User: What chemical problem does this site on the putative nuclease p44 from Clostridia pose for a minibinder?

Reply: It combines the edge of a beta strand, whose backbone offers hydrogen bonds, with a hydrophobic patch bordered by lysines and arginines. A binder has to cover the nonpolar surface while satisfying the polar groups it takes away from water. All structures and binding changes here are a computational model's predictions, not observations.

User: The target sequence is: MREKVIEQKLRIEVKAKGGLALKFTSPGMAGVPDRIVLTSDGRVYFVELKAPGKHLSPRQVKISCLLEKLGHKVWVIDCLEKVEEFVDEIYSP

The starting binder, with 82 residues, is: GDEDDDDDDDDDDDVTITVNGSPETQEELYEEIAKQLRKALKRVMRSKDVSEEEKEELKKNFKKQVKKIFRAIAALIEALLS

Predicted complex (target, then binder):
Amino acid sequence: MREKVIEQKLRIEVKAKGGLALKFTSPGMAGVPDRIVLTSDGRVYFVELKAPGKHLSPRQVKISCLLEKLGHKVWVIDCLEKVEEFVDEIYSP
Amino acid sequence: GDEDDDDDDDDDDDVTITVNGSPETQEELYEEIAKQLRKALKRVMRSKDVSEEEKEELKKNFKKQVKKIFRAIAALIEALLS
């Protein structure tokens, strides 16, 4: 399964709930999360997409640690089921 | 070939926040994030898939979300400069 398929499902399901899945790119800053998810009620979530069987690099771990210090969990999503779990979790009343 | 999952019928769904790795000031970082998020909001306002209520909530929460993203990315930059 390609990471692009996982990314597309995330984007579509977040949009269906009225949110936005933004791609984050920072030249010179490797290991940043691939996506920032915004909900319509003002919440912000960081998502790292991985192809199945791939792991976070040391830099991605460092960045995740930093974001968690700021109160932002970094979701690691490596399959379609985890996309569904993420969307269900963040949109759970 | 024309095999691809590039579904181009709805071409307004990927908005990229691009931050130079070393903005000179936090104000420049904040303004870049605000600029990119405004582009995303502009695309949402033209979308037929989003209700008027959701559009209004996104507009209301724009600055709050910019600030949250800014704080996270500012801290990332500080860690990477170390």

How do they fit together?

Reply: An acidic binder loop lies near target Arg11, Lys15 and Arg35, and the binder's strand pairs with target Lys23 and Thr25. Its first helix touches target Leu20 and Leu38, while its second runs from target Ser40 toward Met29 and Leu66. Each mutant is compared with the parent, the best design so far, and all changes are in the binder.

User: What happens with Lys64 to Pro and Leu76 to His, in the second helix?

Reply: Predicted affinity is far lower, and the model cannot place the mutant confidently. In the parent, Lys64 only grazes target Gly42, while Leu76 nestles among target Met29, Ile63, Leu66 and Leu67. Proline could disrupt the helix, and histidine is polar for that pocket, so either may be responsible.

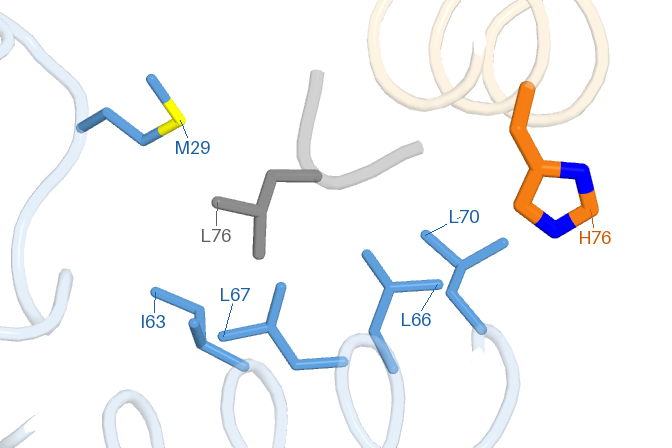
Leu76 to His, overlaid on the parent's pose near target Met29, Ile63, Leu66 and Leu67, with the old side chain gray, the new one orange and target residues blue. These views use one predicted model apiece and draw its polar contacts as dashes; the text follows the consensus of the predictions, so the two can differ.

User: And Asp14 to Asn in the acidic loop, with Ile17 to Leu in the strand?

Reply: Predicted affinity is about the same, so the parent stays. Asn14 gives up a salt bridge to target Arg35 but also removes a negative charge near target Glu7, effects that may cancel. Leu17 loses contact with target Leu22 but keeps Phe24 and the backbone pairing.

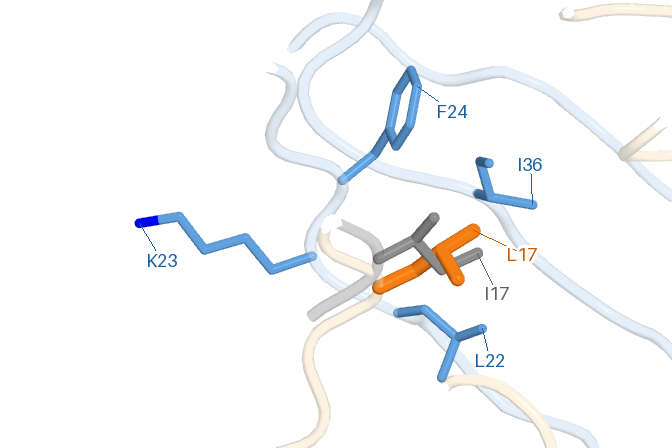
Ile17 to Leu, beside target Leu22, Lys23 and Phe24.

User: How about Ala72 to Tyr and Ala75 to Met, in the second helix?

Reply: This mutant is less likely to bind, by the model. Tyr72 keeps target Phe46 and trades target His72 for Pro33 and Leu67, while Met75 adds target His72 to its Leu70 contact. Binder Leu76 shifts from target Leu66 toward Val32, suggesting that the added bulk displaces the helix.

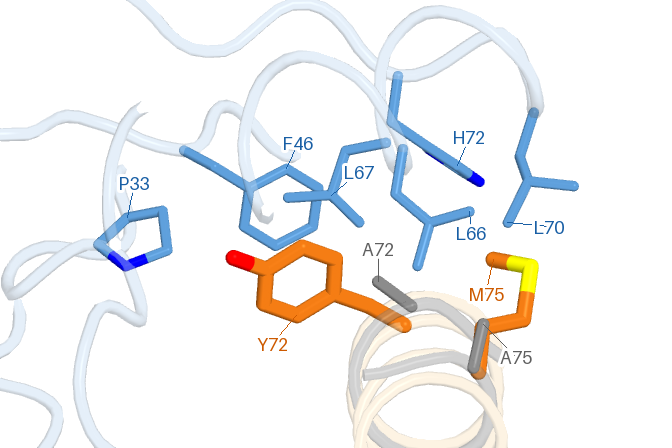
Ala72 to Tyr and Ala75 to Met, near target Pro33, Phe46, Leu70 and His72.

User: What of Val19 to Ile in the strand, with Leu80 to Phe near the binder's C-terminus?

Reply: The model finds it about as likely to bind, and neither change is kept. Ile19 holds its hydrogen bonds to target Thr25 and Ser26 but stops packing against Phe24. Phe80 extends beyond target Met29 to Ala30 and Ile63, so there seems to be room for a larger hydrophobic group.

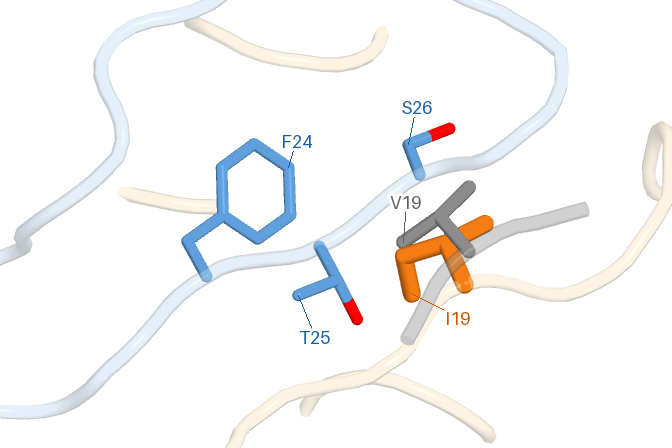
Val19 to Ile, beside target Phe24, Thr25 and Ser26.

User: Suppose the strand takes Ile17 to His and Val19 to Thr.

Reply: Predicted affinity drops sharply, with no reliable bound structure. Both parent side chains cover target Phe24, and Ile17 also meets target Leu22. Polar replacements probably cost more to bury there, though the pair cannot show which matters more.

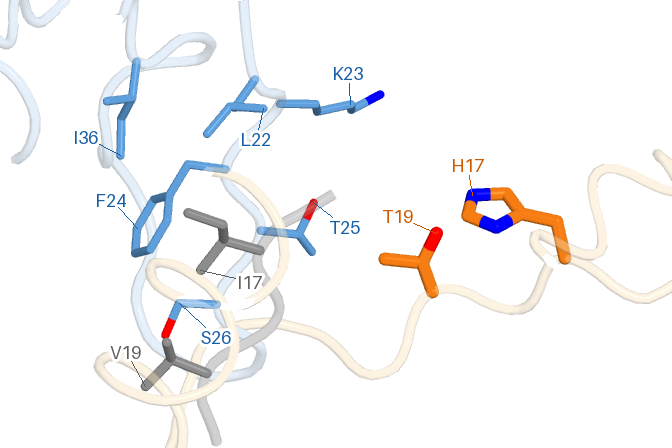
Ile17 to His and Val19 to Thr, overlaid on the parent's pose near target Leu22 and Phe24.

User: What do Lys68 to Thr and Ala79 to Met do in the second helix?

Reply: They raise predicted affinity, and this mutant becomes the parent. Thr68 stays against target Val44 but lacks the lysine's hydrogen bond to the target Gly42 backbone. Met79 spans target Leu66 and Leu70, where alanine reaches only Leu66, and binder Leu80 picks up target Lys62. A flexible nonpolar chain covering those leucines is a plausible benefit, but neither change is tested alone.

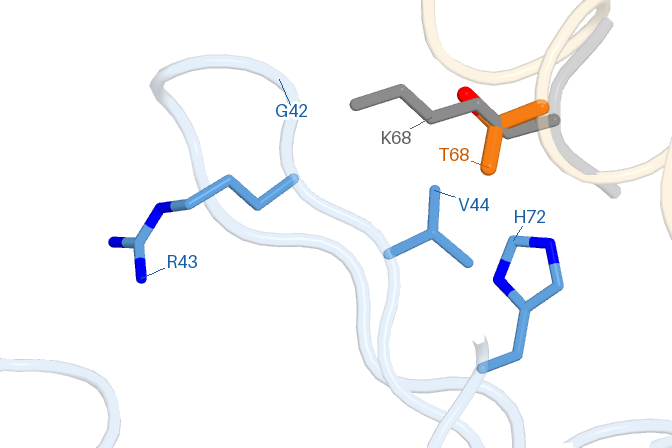
Lys68 to Thr, near target Gly42, Arg43 and Val44.

User: And Thr18 to Asn in the strand, with Ile69 to Trp in the second helix?

Reply: By the model, binding is much less likely, and the binder's position is uncertain. The parent's Thr18 hydrogen-bonds to target Thr25 and touches Pro27, while Ile69 fits against target Ile36 and Val44. Tryptophan may be too large for that space, and asparagine generally suits strands less well than threonine.

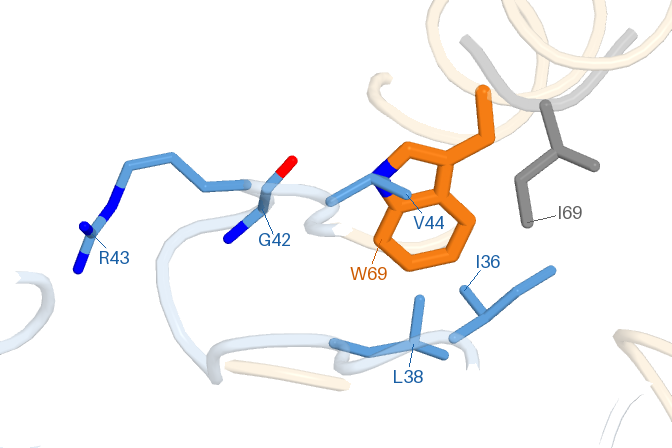
Ile69 to Trp, overlaid on the parent's pose near target Ile36, Leu38 and Val44.

User: What about Leu76 to Asp alone?

Reply: Predicted affinity is far lower, and no convincing complex emerges. Here the loss belongs to one position. Aspartate would bring a charge among target Met29, Ile63, Leu66 and Leu67, whose side chains cannot replace the water around a carboxylate.

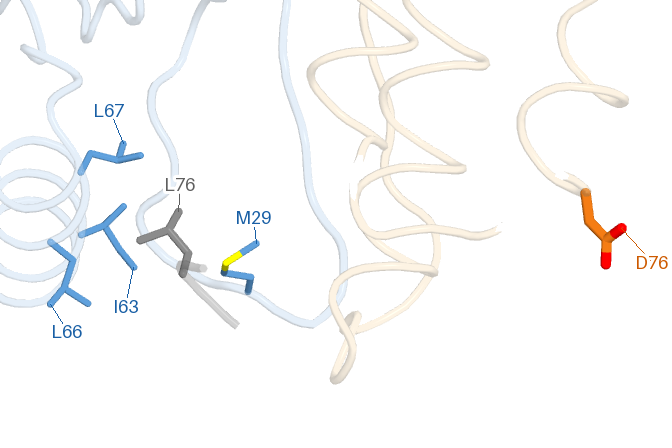
Leu76 to Asp, overlaid on the parent's pose among target Met29, Ile63, Leu66 and Leu67.

User: How does Val44 to Gln in the first helix fare with Gln65 to Val in the second?

Reply: Predicted affinity hardly moves, so the parent remains. Binder Gln44 keeps target Leu20 and adds hydrogen bonds to the target backbone at Gly18 and Gly19. Val65 still touches target Leu38 and Gly42, but loses target Val44 and the hydrogen bonds to the Thr39 and Arg43 backbone. Gains at one site may offset losses at the other.

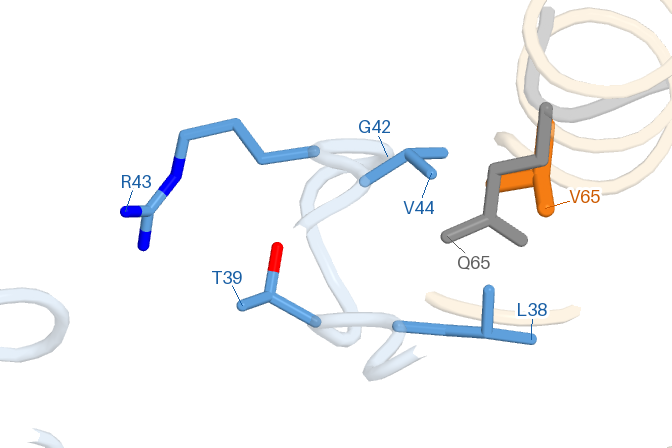
Gln65 to Val, near target Leu38, Thr39, Gly42, Arg43 and Val44.

User: And Ile17 to Leu by itself?

Reply: It is about as likely to bind as the parent, by the model, and is not kept. This time leucine preserves the packing against target Leu22 and Phe24 as well as the strand pairing. Either branched hydrophobic side chain appears to serve.

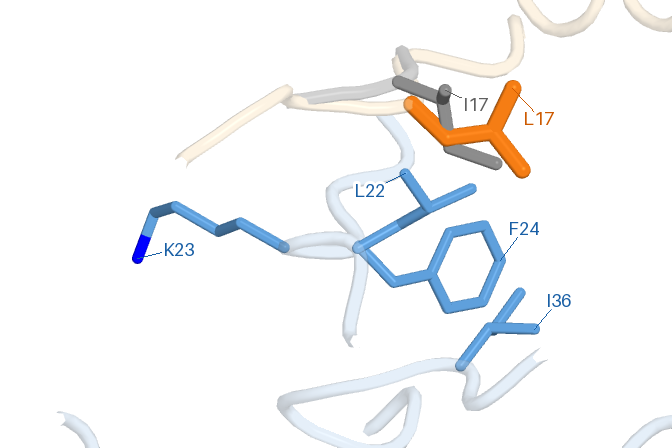
Ile17 to Leu, with target Leu22, Phe24 and Ile36.

User: What follows from Ile69 to Val and Leu80 to Lys?

Reply: Predicted affinity is lower. Val69 still meets target Ile36 and Val44, but Lys80 has no stable contact, whereas leucine lies against target Met29, Lys62, Ile63 and Leu66. The lysine is the likelier cause, since its charge suits neither that nonpolar surface nor the target lysine beside it, though the smaller valine may contribute.

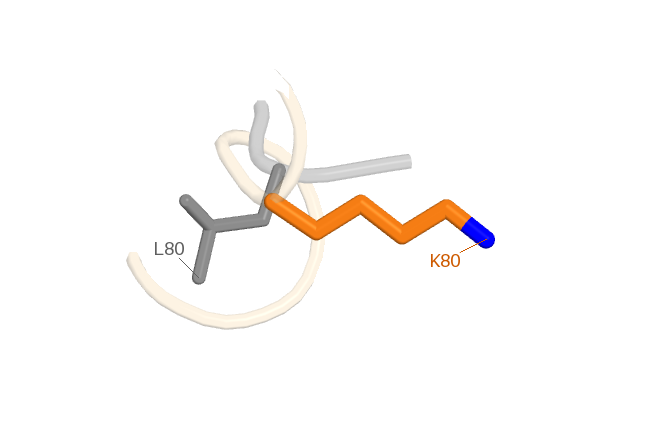
Leu80 to Lys, with the parent overlaid on the mutant's pose and no target residue close enough to draw.

User: Consider Leu37 to Gln in the first helix, with Leu76 to Arg.

Reply: The model rates binding much less likely and settles on no dependable pose. The parent's Leu37 only brushes target Leu38. Arginine at 76 would put a long, charged side chain into the hydrophobic pocket by target Met29 and Ile63, but the glutamine could also be costly.

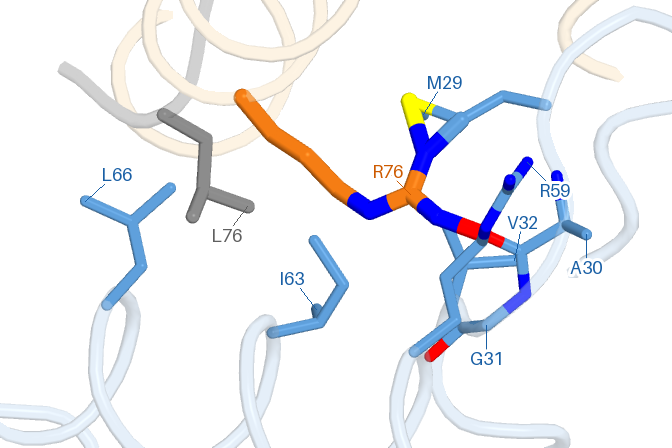
Leu76 to Arg, near target Met29, Arg59, Ile63 and Leu66.

User: What about Asp13 to Ala in the acidic loop and Leu58 to His in the second helix?

Reply: This mutant is more likely to bind, by the model, and takes over as parent. Ala13 gives up the aspartate's contact with target Arg11 and its salt bridge to Lys15. His58 keeps the leucine's contact with target Ser40 and adds a hydrogen bond to the target Gly18 backbone, while binder Val50 and Glu54 gain contacts with the same target loops. Histidine may suit this polar spot better, although its effect is not separated from the alanine's.

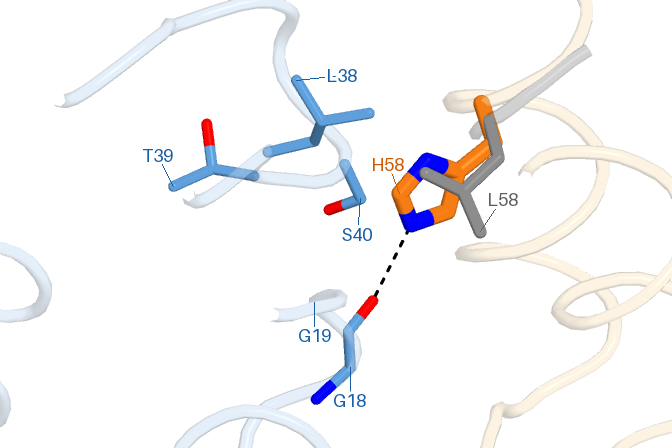
Leu58 to His, near target Gly18, Gly19 and Ser40.

User: And Ser22 to Asn, in the loop after the strand?

Reply: Predicted affinity is higher, so Asn22 joins the parent. Serine and asparagine both make only glancing contact with target Pro27 and Gly28, so the contacts do not explain the gain.

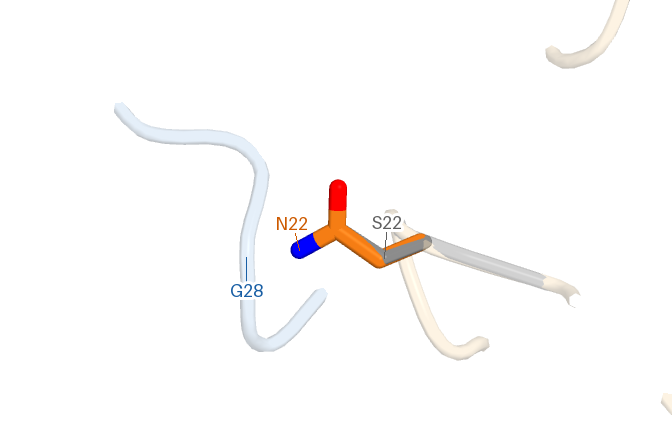
Ser22 to Asn, near target Gly28.

User: What happens with Val15 to Trp and Ile17 to Asp, both in the strand?

Reply: Predicted affinity falls steeply, and the binder shifts position. Neither new residue holds a contact, so their predecessors' packing on target Leu22 and Phe24 and backbone bonds to Lys23 and Thr25 disappear. Binder Ile33 now meets target Phe24. Bulk at 15, charge at 17 or both probably prevent the strands from pairing.

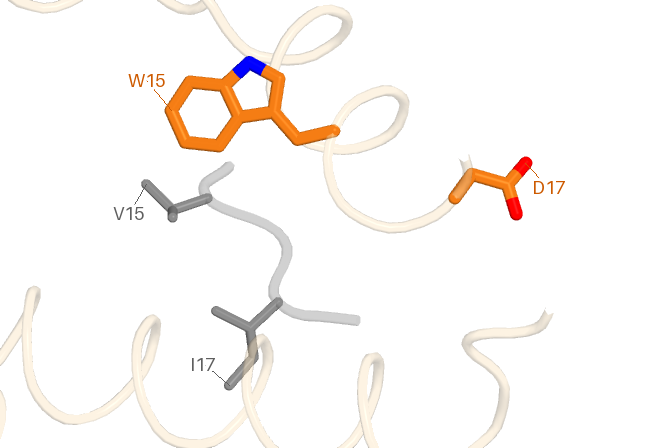
Val15 to Trp and Ile17 to Asp, with the parent overlaid on the mutant's pose and no target residue close enough to draw.

User: How does Leu37 to Gln behave alone?

Reply: It makes binding far less likely, by the model. Leu37 has no lasting target contact in this parent, and glutamine only skims target Leu22 and Leu38. Yet binder Ile73 and Leu76 both lose target Met29. The leucine may support the binder's own core and so position the second helix. This also means the earlier loss with Arg76 cannot be assigned to arginine alone.

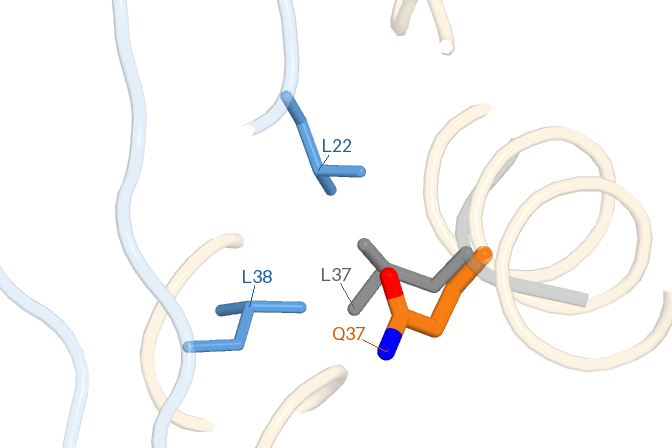
Leu37 to Gln, near target Leu22 and Leu38.

User: And Thr18 to Trp with His58 to Ser?

Reply: Predicted affinity is much lower. Trp18 rests on target Thr25 and Pro27 but lacks threonine's hydrogen bond. Ser58 scarcely reaches target Gly18 and Ser40, losing histidine's hydrogen bond, and binder Val50 and Glu54 lose their contacts there too. Either missing polar link could matter.

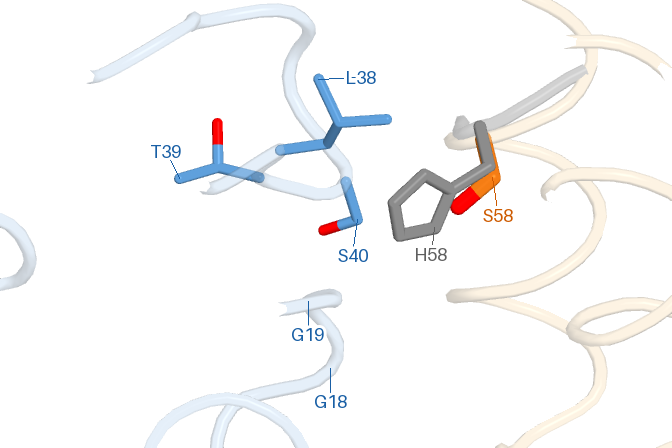
His58 to Ser, near target Gly18, Gly19 and Ser40.

User: What of Ala75 to Met with Leu76 to Tyr?

Reply: The model makes this mutant far less likely to bind. Met75 adds target Leu66 to its Leu70 contact. Tyr76 keeps target Met29 and Ile63, touches Val32 and hydrogen-bonds to the Ala30 backbone, but leaves Leu66 and Leu67. Binder Met79 also loses target Leu70, and Leu80 loses Met29 and Lys62. The larger pair seems to disturb the helix's fit more than a new hydrogen bond can repay.

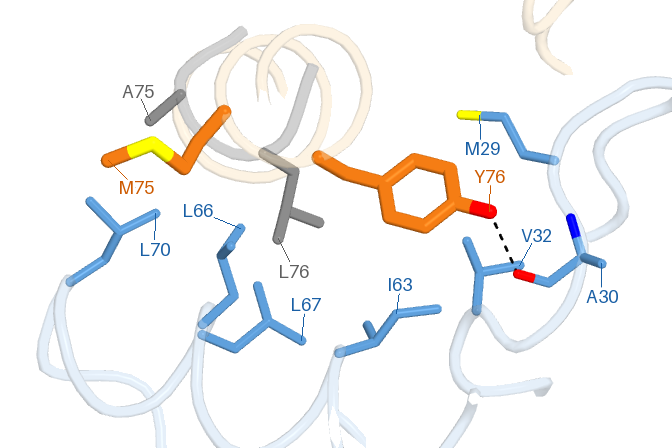
Ala75 to Met and Leu76 to Tyr, near target Met29, Ala30, Leu66 and Leu70.

User: And Asp9 to Gln, in the acidic loop?

Reply: Predicted affinity is essentially unchanged, and the parent stays. Neither residue keeps hold of the target. Binder Asp14 loses a salt bridge to target Arg11, apparently at little cost.

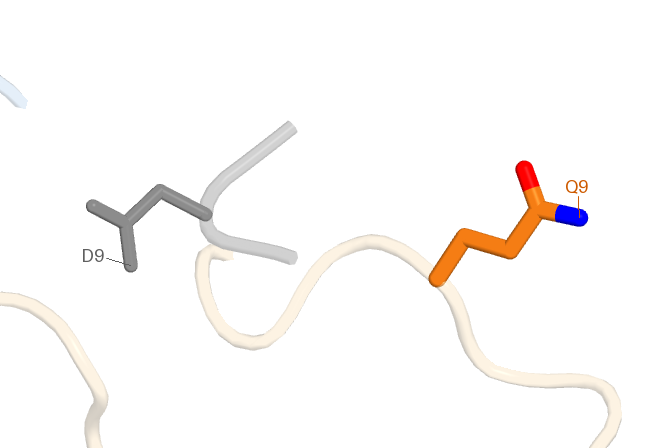
Asp9 to Gln, with the parent overlaid on the mutant's pose and no target residue close enough to draw.

User: Which design comes out best overall?

Reply: The one carrying Asp13 to Ala, Ser22 to Asn, Leu58 to His, Lys68 to Thr and Ala79 to Met. Its predicted affinity is far higher than the starting binder's, and its interface is modelled with confidence.

Its sequence is: GDEDDDDDDDDDADVTITVNGNPETQEELYEEIAKQLRKALKRVMRSKDVSEEEKEEHKKNFKKQVKTIFRAIAALIEMLLS

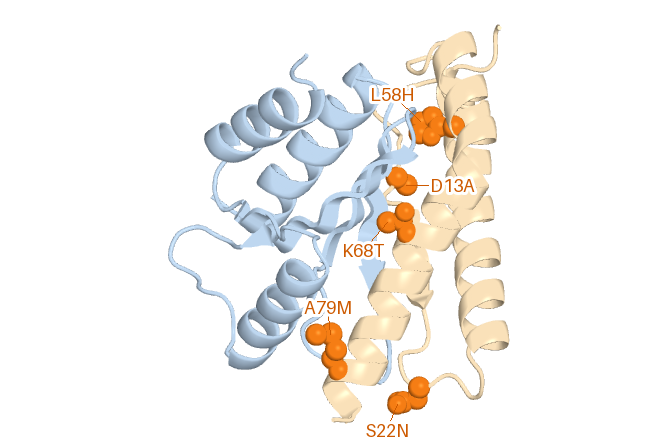
The whole final complex, with the target pale blue, the binder pale orange and side chains that differ from the start as orange spheres.

User: So what does this target want from a binder?

Reply: The predictions favor a paired strand and a closely fitted hydrophobic helix. On the strand, binder positions 15, 17 and 19 suit branched nonpolar side chains over target Leu22 and Phe24, with isoleucine or leucine at 17, and Thr18 bonding to target Thr25.

On the second helix, they favor Leu76 among target Met29, Ile63, Leu66 and Leu67, flanked by Met79 and a hydrophobic residue at 80, with Ile69 against target Ile36 and Val44. His58 and Gln65 supply hydrogen bonds to the target backbone, though several of these preferences rest on paired changes. Leu37 and Asn22 are favored despite little direct contact, while the acidic loop tolerates losing some charge.

The predictions argue against charge at binder positions 17, 76 and 80, added bulk at 15, 69, 72, 75 and 76, proline within the helix, and a polar replacement for Leu37.